ThiS is a small sulfur-carrier protein of thiamine biosynthesis. The target in this case was ThiS, or possibly one domain of it, from a Chloroflexota bacterium, and the binder was an antibody Fv.

Target sequence: MLMKIKVNGKTQSFDQSVSISDLINHIKLSNTSIAIALNGKIIHQNEYHNTKLKNMDSVEIVRPVGGG

Starting design: VH: EVQLQQFGAELVKPGASVKISCKASGYTFTDNLMDWVKQSHGKSLEWIGDISTDLGRAVYNQKFKGKATLTVDKSSSTAYMELRSLTSEDTAIYYCAREYDDALDHWGQGTSVTVSS VL: DIVMTQSPSSLSVSAGEKVTMSCKSSQSLLFEPYGEIDLAWYQQKPGQPPKLLISGASTRASGVPDRFTGSGSGTDFTLTISSVQAEDLAVYYCQNSLDLPLTFGAGTKLELK

Co-folded model of the target and the binder:
């Protein structure tokens, strides 16, 4: 039930299973253009709600910059 | 310098509640989880839970669900723990500690809670 | 829950001696995404809160003297004090920082003869 993950190198604790969508809501980024990698793999926005996080997962969240 | 200020002692009656504080200074309060740890007289340390000081979201050791409630006041950089329905088994020293890089790198001086018989 | 087992429960040594104490976890403390070991050591002197000595199994916290060395991997960890000083009288705790709930060993009490 308890879960510890890293988000941008900082530890976050949860007492329930959370999806990437849930994480984004918990950290208040829901209406923000972002890119997410889970354990080094890009997760596309349409998979956020179906991607469940587990203990020891590492999540990187970045704002895309202009690629130009 | 990072400091976590706790006040030293609370004497309370069985069945009552107590709310203890942990005032942080010397760093950006919202950057780190705050953990709470129980130490019964001369015994090992027990993790009670942690709280996101940015979001106010707390996570508890199952053993302490229903016993402890963690909150924060960002405007005063203060974390709080309330213990309810106190019994003699709650008599202990309670520490707040800042979580940094997977360790508890700074600790308060502890608040000694004594539940009278 | 990860169980942390420390031995011995107490040590009595003379100043200047080398001290080694053991900490064993019931499962690996390797944080696989980063390849880091999530084990910490704390020193608690009488009447004081715990103080972080070692994080990551082997990394000394700021201000911790070089005589303190943490080592080990997997499930077996060691804290060594190369030349014990009078101010090292304390109880030493190891801690699982990998998995919740965070858990501590029962401590090793260091005394001087």
């Amino acid at each position: 039930m308890l879960m510890k993950i890293k988000v941008n190198g900082k530890t976050q604790s949860f007492d329930q299973s959370v999806s990437i969508s849930d994480l984004i809501n918990h950290i208040k980024l829901s209406n923000t253009s972002i890119a997410i990698a889970l354990n080094g793999k890009i997760i596309h926005q349409n998979e956020y709600h179906n991607t469940k996080l587990k203990n020891m997962d590492s999540v990187e969240i970045v704002r895309p910059v202009g690629g130009g | 310098e990072v400091q976590l200020q706790q006040f030293g002692a609370e004497l309370v009656k069985p069945g009552a509640s107590v709310k203890i504080s942990c005032k942080a200074s010397g760093y950006t309060f919202t950057d780190n989880l705050m953990d709470w740890v129980k130490q019964s007289h001369g015994k090992s340390l027990e993790w009670i839970g942690d709280i996101s000081t940015d979001l106010g979201r707390a996570v508890y050791n199952q053993k302490f669900k229903g016993k402890a409630t963690l909150t924060v006041d960002k405007s005063s950089s203060t974390a709080y723990m309330e213990l309810r329905s106190l019994t003699s088994e709650d008599t202990a020293i309670y520490y707040c500690a800042r979580e940094y890089d997977d360790a508890l790198d700074h600790w308060g001086q502890g608040t000694s809670v004594t539940v009278s018989s | 829950d990860i169980v942390m087992t420390q031995s011995p429960s107490s040590l009595s040594v003379s100043a200047g001696e080398k001290v080694t104490m053991s900490c064993k976890s019931s499962q690996s403390l390797l944080f696989e995404p980063y390849g880091e070991i999530d084990l910490a050591w704390y020193q608690q002197k009488p009447g004081q809160p715990p103080k972080l000595l070692i994080s990551g199994a082997s990394t000394r916290a700021s201000g911790v003297p070089d005589r303190f060395t943490g080592s080990g991997s997997g499930t077996d960890f060691t804290l060594t004090i190369s030349s014990v000083q009078a101010e090292d009288l304390a109880v030493y705790y190891c801690q699982n920082s990998l998995d919740l709930p965070l858990t501590f060993g029962a401590g090793t009490k260091l005394e001087l003869k």

The site lay mainly on the target's strands, which presented the lysines K4, K6 and K10 alongside T11, Q12, S13 and F14. Flanking them were a helix bearing H26 and I27 and loops bearing L2, N55, M56 and S58. Numbering runs sequentially along each chain rather than by an antibody convention. Binder residues are marked heavy-chain or light-chain, and all others belong to the target.

All structures and binding effects described here were computed rather than measured, and they may be mistaken. Each candidate was built on, and compared with, the best design up to that point, called the baseline.

The first candidate carried light-chain S97Y in CDR-L3, where the serine's backbone had formed a hydrogen bond with K4. The substitution was predicted to be a setback, and the starting design remained the baseline. The complex could not be modelled reliably, so no new contacts could be assigned. A backbone bond does not itself require serine, which suggested that the large ring crowded its surroundings or distorted the loop.

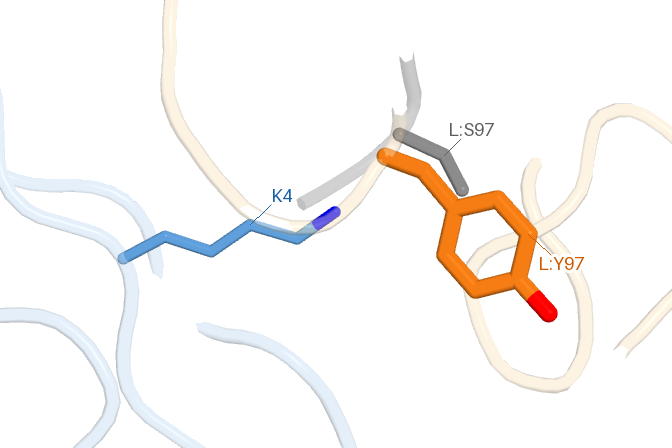
Light-chain S97Y is shown near K4, with the old side chain in gray, the new one in orange and the target's residues in blue. Throughout, dashed lines are the polar contacts of just the one model drawn; the description keeps to bonds found in a majority of the models.

Light-chain F31W enlarged an aromatic residue of CDR-L1 that had rested against K6 and M56. With this change, predicted affinity for the target rose, and the candidate became the baseline. The tryptophan lay against M56 and D57 and made a hydrogen bond to the backbone of N55. An indole offers both a broader face than a phenyl ring and an NH donor, a combination that probably suited a loop with a methionine side chain and accessible backbone.

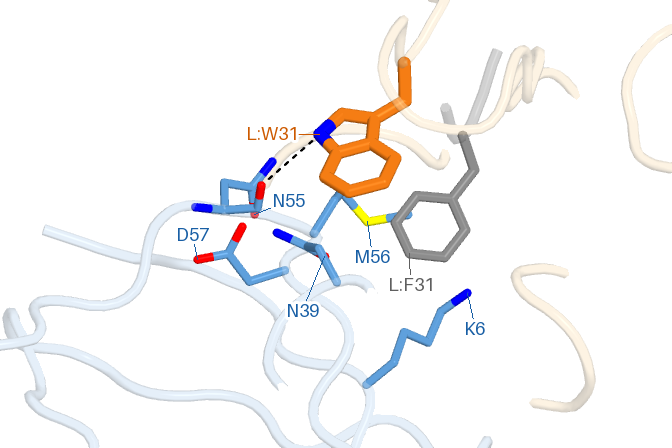
Light-chain F31W is shown with the target's K6, N39, N55, M56 and D57.

Heavy-chain S52N replaced a CDR-H2 serine that had only grazed Q12. The computed verdict was no appreciable difference, and the substitution was set aside. The asparagine formed a hydrogen bond with Q12, as two amides readily can, while light-chain L100 lost contact with M3. The gain and the loss may have offset each other.

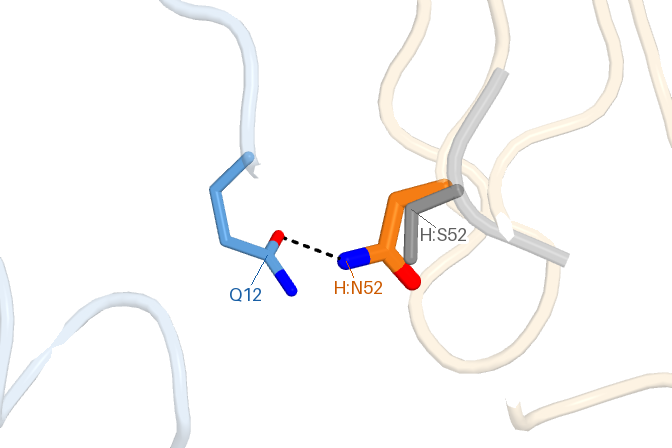
Heavy-chain S52N is shown beside the target's Q12.

Heavy-chain L55I, light-chain Y34D and light-chain L102V came together. The heavy-chain leucine had lain against I27, the tyrosine had hydrogen-bonded to N39 and rested on S58, and the light-chain leucine had brushed K4. Calculations indicated that the combination disfavored complex formation, so the baseline stood. The isoleucine merely skimmed H26, and neither the aspartate nor the valine kept a lasting hold on the target.

Elsewhere, heavy-chain E99 gained a salt bridge with K4, and light-chain W31 a hydrogen bond to the backbone of M56. These apparently failed to make up for the lost contacts, although the cost could not be assigned to any one substitution.

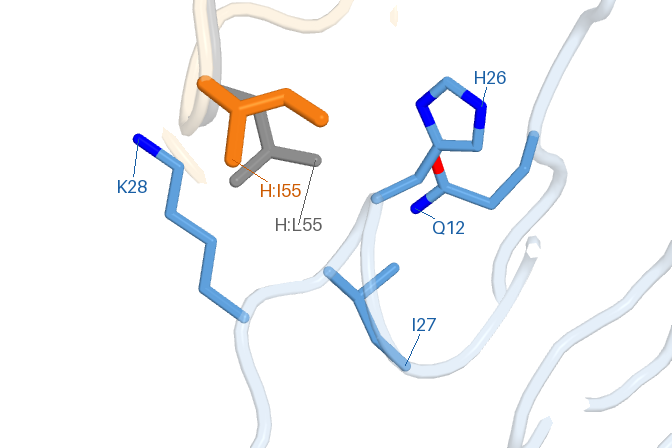
Heavy-chain L55I is shown with the target's Q12, H26, I27 and K28.

Heavy-chain N32D placed a negative charge in CDR-H1, at a position that had made no persistent contact with the target. The prediction was for essentially unchanged binding, and the substitution was not kept. The aspartate also stayed out of reach, though the salt bridge from heavy-chain E99 to K4 and the bond from light-chain W31 to the M56 backbone appeared again. Even near a lysine-rich site, added acid seemed to offer little without a direct partner.

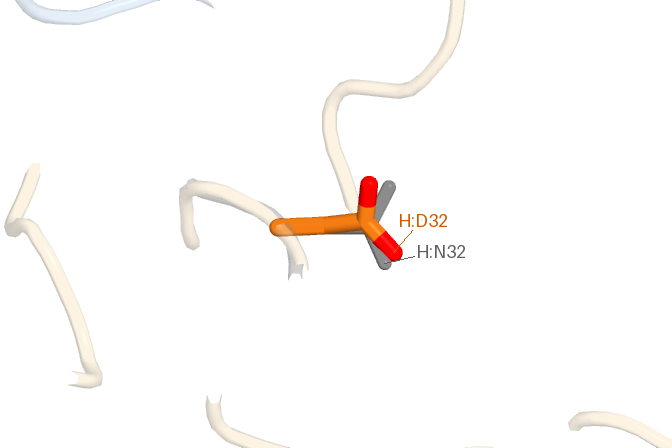
Heavy-chain N32D is shown with no target residue close enough to be drawn.

Heavy-chain S52L put a hydrophobic side chain in place of the serine at the edge of Q12. In the model it was a wash, and the baseline was retained. The leucine settled against Q12 but could not hydrogen-bond with its amide. The position evidently had room for a larger residue, while covering a polar neighbor with hydrocarbon probably earned little.

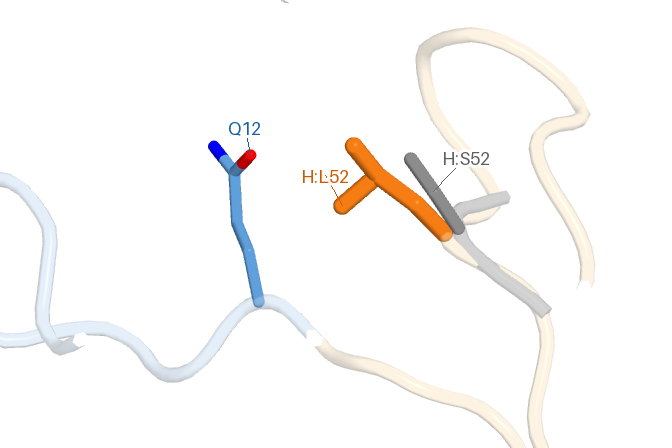
Heavy-chain S52L is shown next to the target's Q12.

Light-chain S97R returned to the serine whose backbone bonded with K4. Predicted affinity fell sharply, the candidate was dropped, and no trustworthy bound arrangement emerged. Arginine would have brought a positive charge toward a lysine, but neutral tyrosine had also fared poorly here. Bulk was therefore the likelier shared problem, with repulsion perhaps adding to it.

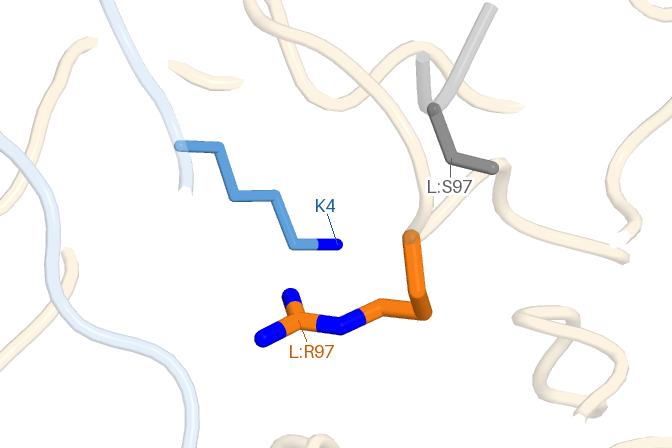
Light-chain S97R is shown near the target's K4.

Another candidate combined heavy-chain D54L with light-chain E32P and light-chain D38L. Of these acidic residues, only light-chain D38 had reached the target with any regularity, lightly touching M56. The computed verdict was better binding, and all three substitutions entered the baseline.

Light-chain L38 now nestled against M56, whereas heavy-chain L54 and light-chain P32 remained without stable target contacts. Leucine is a more natural neighbor for methionine than a carboxylate, which is costly to strip of water. That was a plausible source of the gain, but proline may also have stiffened CDR-L1, and no candidate separated the contributions.

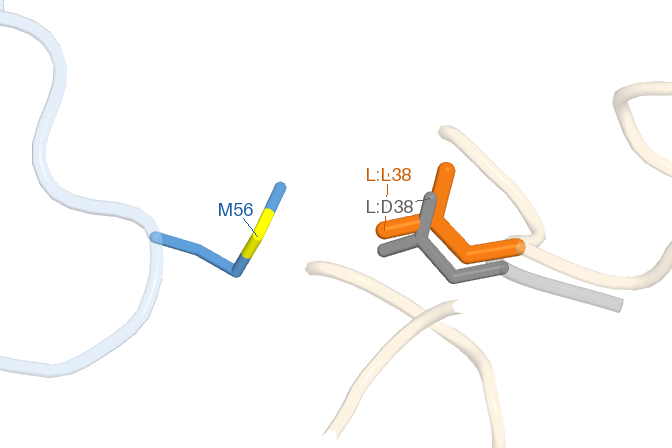
Light-chain D38L is shown beside the target's M56.

Heavy-chain R57G, heavy-chain D102T and light-chain L38R were then introduced together. The arginine had hydrogen-bonded to Q12 and the backbone of S13 while lying against F14. The aspartate, in CDR-H3, had formed salt bridges with K4 and K6, and the leucine had covered M56. Calculations indicated that the set strongly disfavored complex formation, and it was discarded.

No dependable model of the complex was obtained. The changes had removed a long bonding side chain, neutralized the lysines' partner and put a charge beside methionine, and any of these could have contributed.

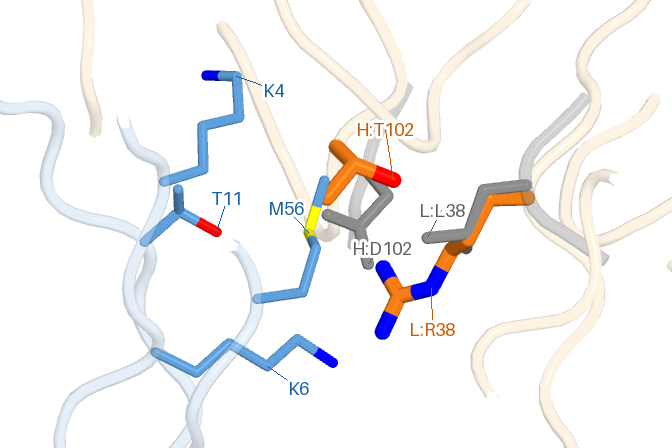
Heavy-chain D102T and light-chain L38R are shown with the target's K4, K6, T11 and M56.

Heavy-chain L33F, E99Y and D102Q made up the next candidate. The leucine had rested against T11, the glutamate had hydrogen-bonded to the same threonine, and the aspartate had paired with K4 and K6. The prediction pointed to much poorer binding, leaving the baseline in place. The binder's position on the target was too uncertain for contacts to be read. Aromatic rings may have crowded T11, and glutamine could not supply the aspartate's charge, but these effects were not tested separately.

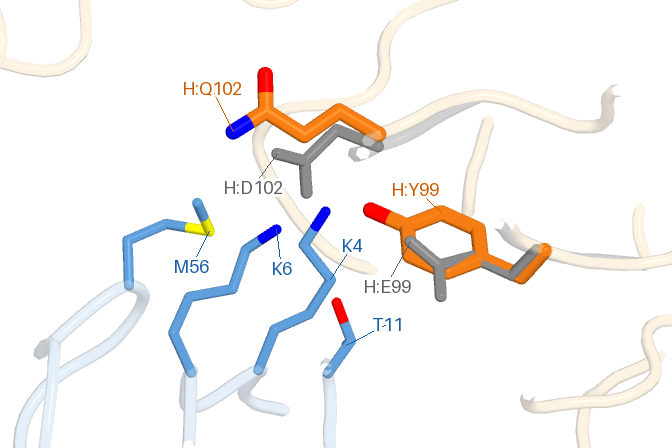
Heavy-chain D102Q and E99Y are shown with the target's K4, K6, T11 and M56, the variant being laid onto the earlier design's pose.

Heavy-chain S52N was tried again on the current baseline, in which the serine still made only glancing contact with Q12. It was predicted to be an improvement and was carried forward. The asparagine again hydrogen-bonded to Q12, while heavy-chain R57 gave up its contacts with F14 and the backbone of S13.

The same substitution had been neutral before heavy-chain D54L and light-chain E32P and D38L were adopted, so its value appeared to depend on context. Heavy-chain position 54 lay in the same loop and may have mattered, but the contacts alone did not explain the difference.

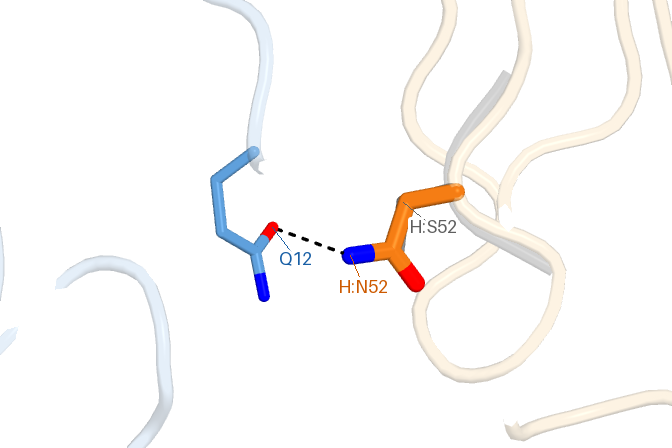
Heavy-chain S52N is shown with the target's Q12.

Heavy-chain D102Y changed only the aspartate that bridged K4 and K6. Modelled affinity dropped steeply, and the baseline was kept. The tyrosine lay against K6 and M56, and light-chain W31 lost its contact with K6. Heavy-chain D101 picked up a salt bridge to that lysine, and heavy-chain V59 came against D15.

Neither the added surface nor the neighboring aspartate appeared to replace a carboxylate placed to serve both lysines. This fitted the large predicted losses in the combinations that had put threonine or glutamine at the same position.

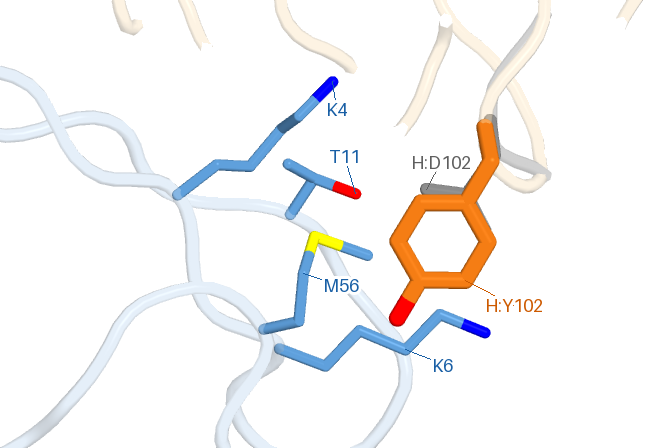
Heavy-chain D102Y is shown among the target's K4, K6, T11 and M56.

Light-chain L98I exchanged isomers at a CDR-L3 position whose backbone hydrogen-bonded to N55. The computed verdict was little or no difference, and the leucine stayed. Isoleucine preserved the backbone bond, although light-chain D99 lost its own bond to N55. A hydrophobic side chain of equal size seemed to serve about equally well.

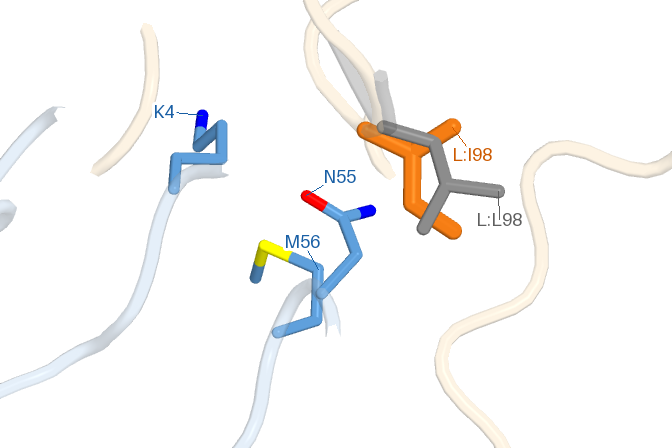
Light-chain L98I is shown with the target's K4, N55 and M56.

Light-chain L102M altered a CDR-L3 leucine that had no sustained target contact in this baseline. Calculations indicated that it disfavored complex formation, and it was not adopted. The methionine only brushed K4, and heavy-chain E99 lost its hydrogen bond to T11. This position typically lies where the two variable domains meet, so the more flexible side chain may have disturbed the support for CDR-H3.

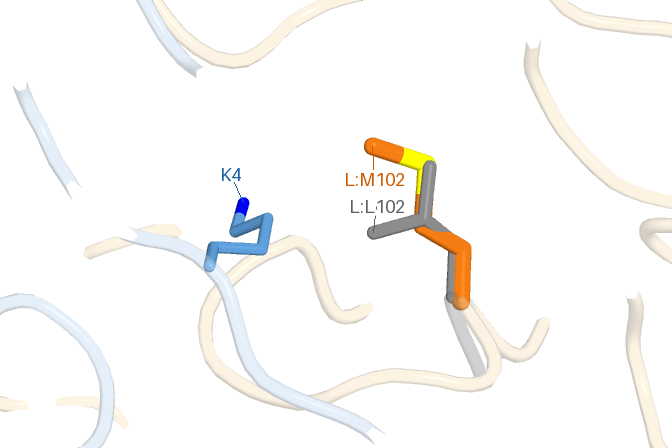
Light-chain L102M is shown near the target's K4.

Light-chain L98A shortened the leucine whose backbone bonded with N55. The prediction suggested poorer binding, and the baseline again stood. The backbone bond survived and light-chain P33 came against N39, but the bond from heavy-chain E99 to T11 disappeared. Because isoleucine had been tolerated, side-chain bulk probably helped to hold the loop in shape, even though the link to N55 ran through the main chain.

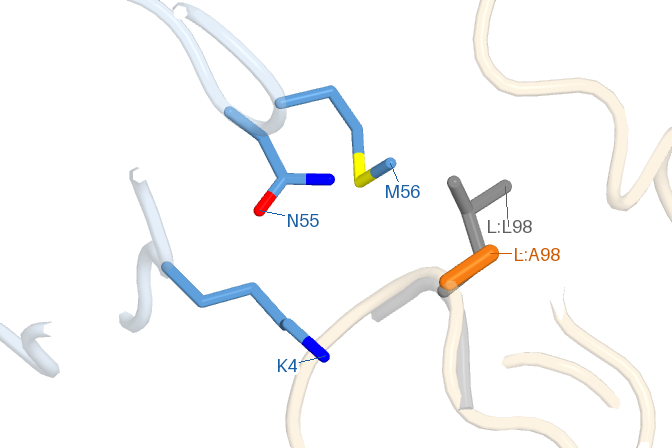
Light-chain L98A is shown with the target's K4, N55 and M56.

The best design overall carried heavy-chain S52N and D54L together with light-chain F31W, E32P and D38L. It was predicted to bind far better than the starting design, with moderate confidence in the modelled interface.

Final design: VH: EVQLQQFGAELVKPGASVKISCKASGYTFTDNLMDWVKQSHGKSLEWIGDINTLLGRAVYNQKFKGKATLTVDKSSSTAYMELRSLTSEDTAIYYCAREYDDALDHWGQGTSVTVSS VL: DIVMTQSPSSLSVSAGEKVTMSCKSSQSLLWPPYGEILLAWYQQKPGQPPKLLISGASTRASGVPDRFTGSGSGTDFTLTISSVQAEDLAVYYCQNSLDLPLTFGAGTKLELK

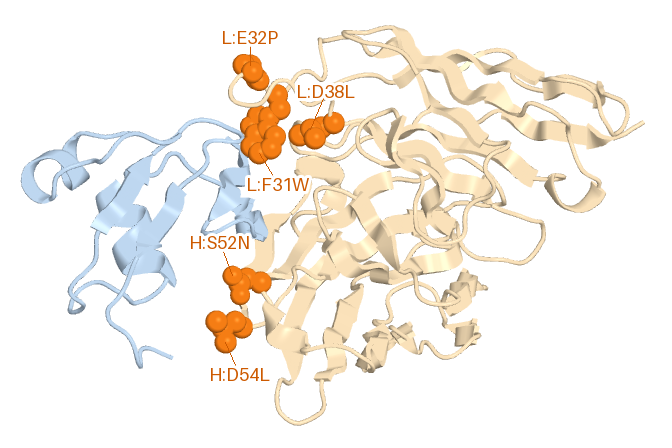
The whole final complex is shown with the target in pale blue, the binder in pale orange and the side chains that differ from the start as orange spheres.

The predictions favored, most clearly, an aspartate at heavy-chain 102 to pair with K4 and K6. Around M56 they favored tryptophan at light-chain 31, which combined a broad ring with a hydrogen bond to the target's backbone, and leucine at light-chain 38, although the latter was credited only as part of a group. Asparagine at heavy-chain 52 suited Q12, with a benefit seen only in the later baseline. In CDR-L3, the preference was for the small serine at light-chain 97, leucine or isoleucine at light-chain 98, and leucine at light-chain 102.

The rest of the modelled interface rested on residues never varied alone. Heavy-chain D31 paired with K10, heavy-chain L33 and E99 met T11, and heavy-chain D50 and V59 met S13, the valine also covering F14. Heavy-chain L55 and R57 lay along the stretch from H26 to K28, while light-chain Y34 engaged S58, light-chain D99 bonded to N55, and light-chain L100 covered L2 through K4.

The calculations argued against replacing the charge at heavy-chain 102, adding bulk at light-chain 97, trimming light-chain 98 to alanine or putting methionine at light-chain 102. They also gave no reason to add acidic residues that could not reach a lysine.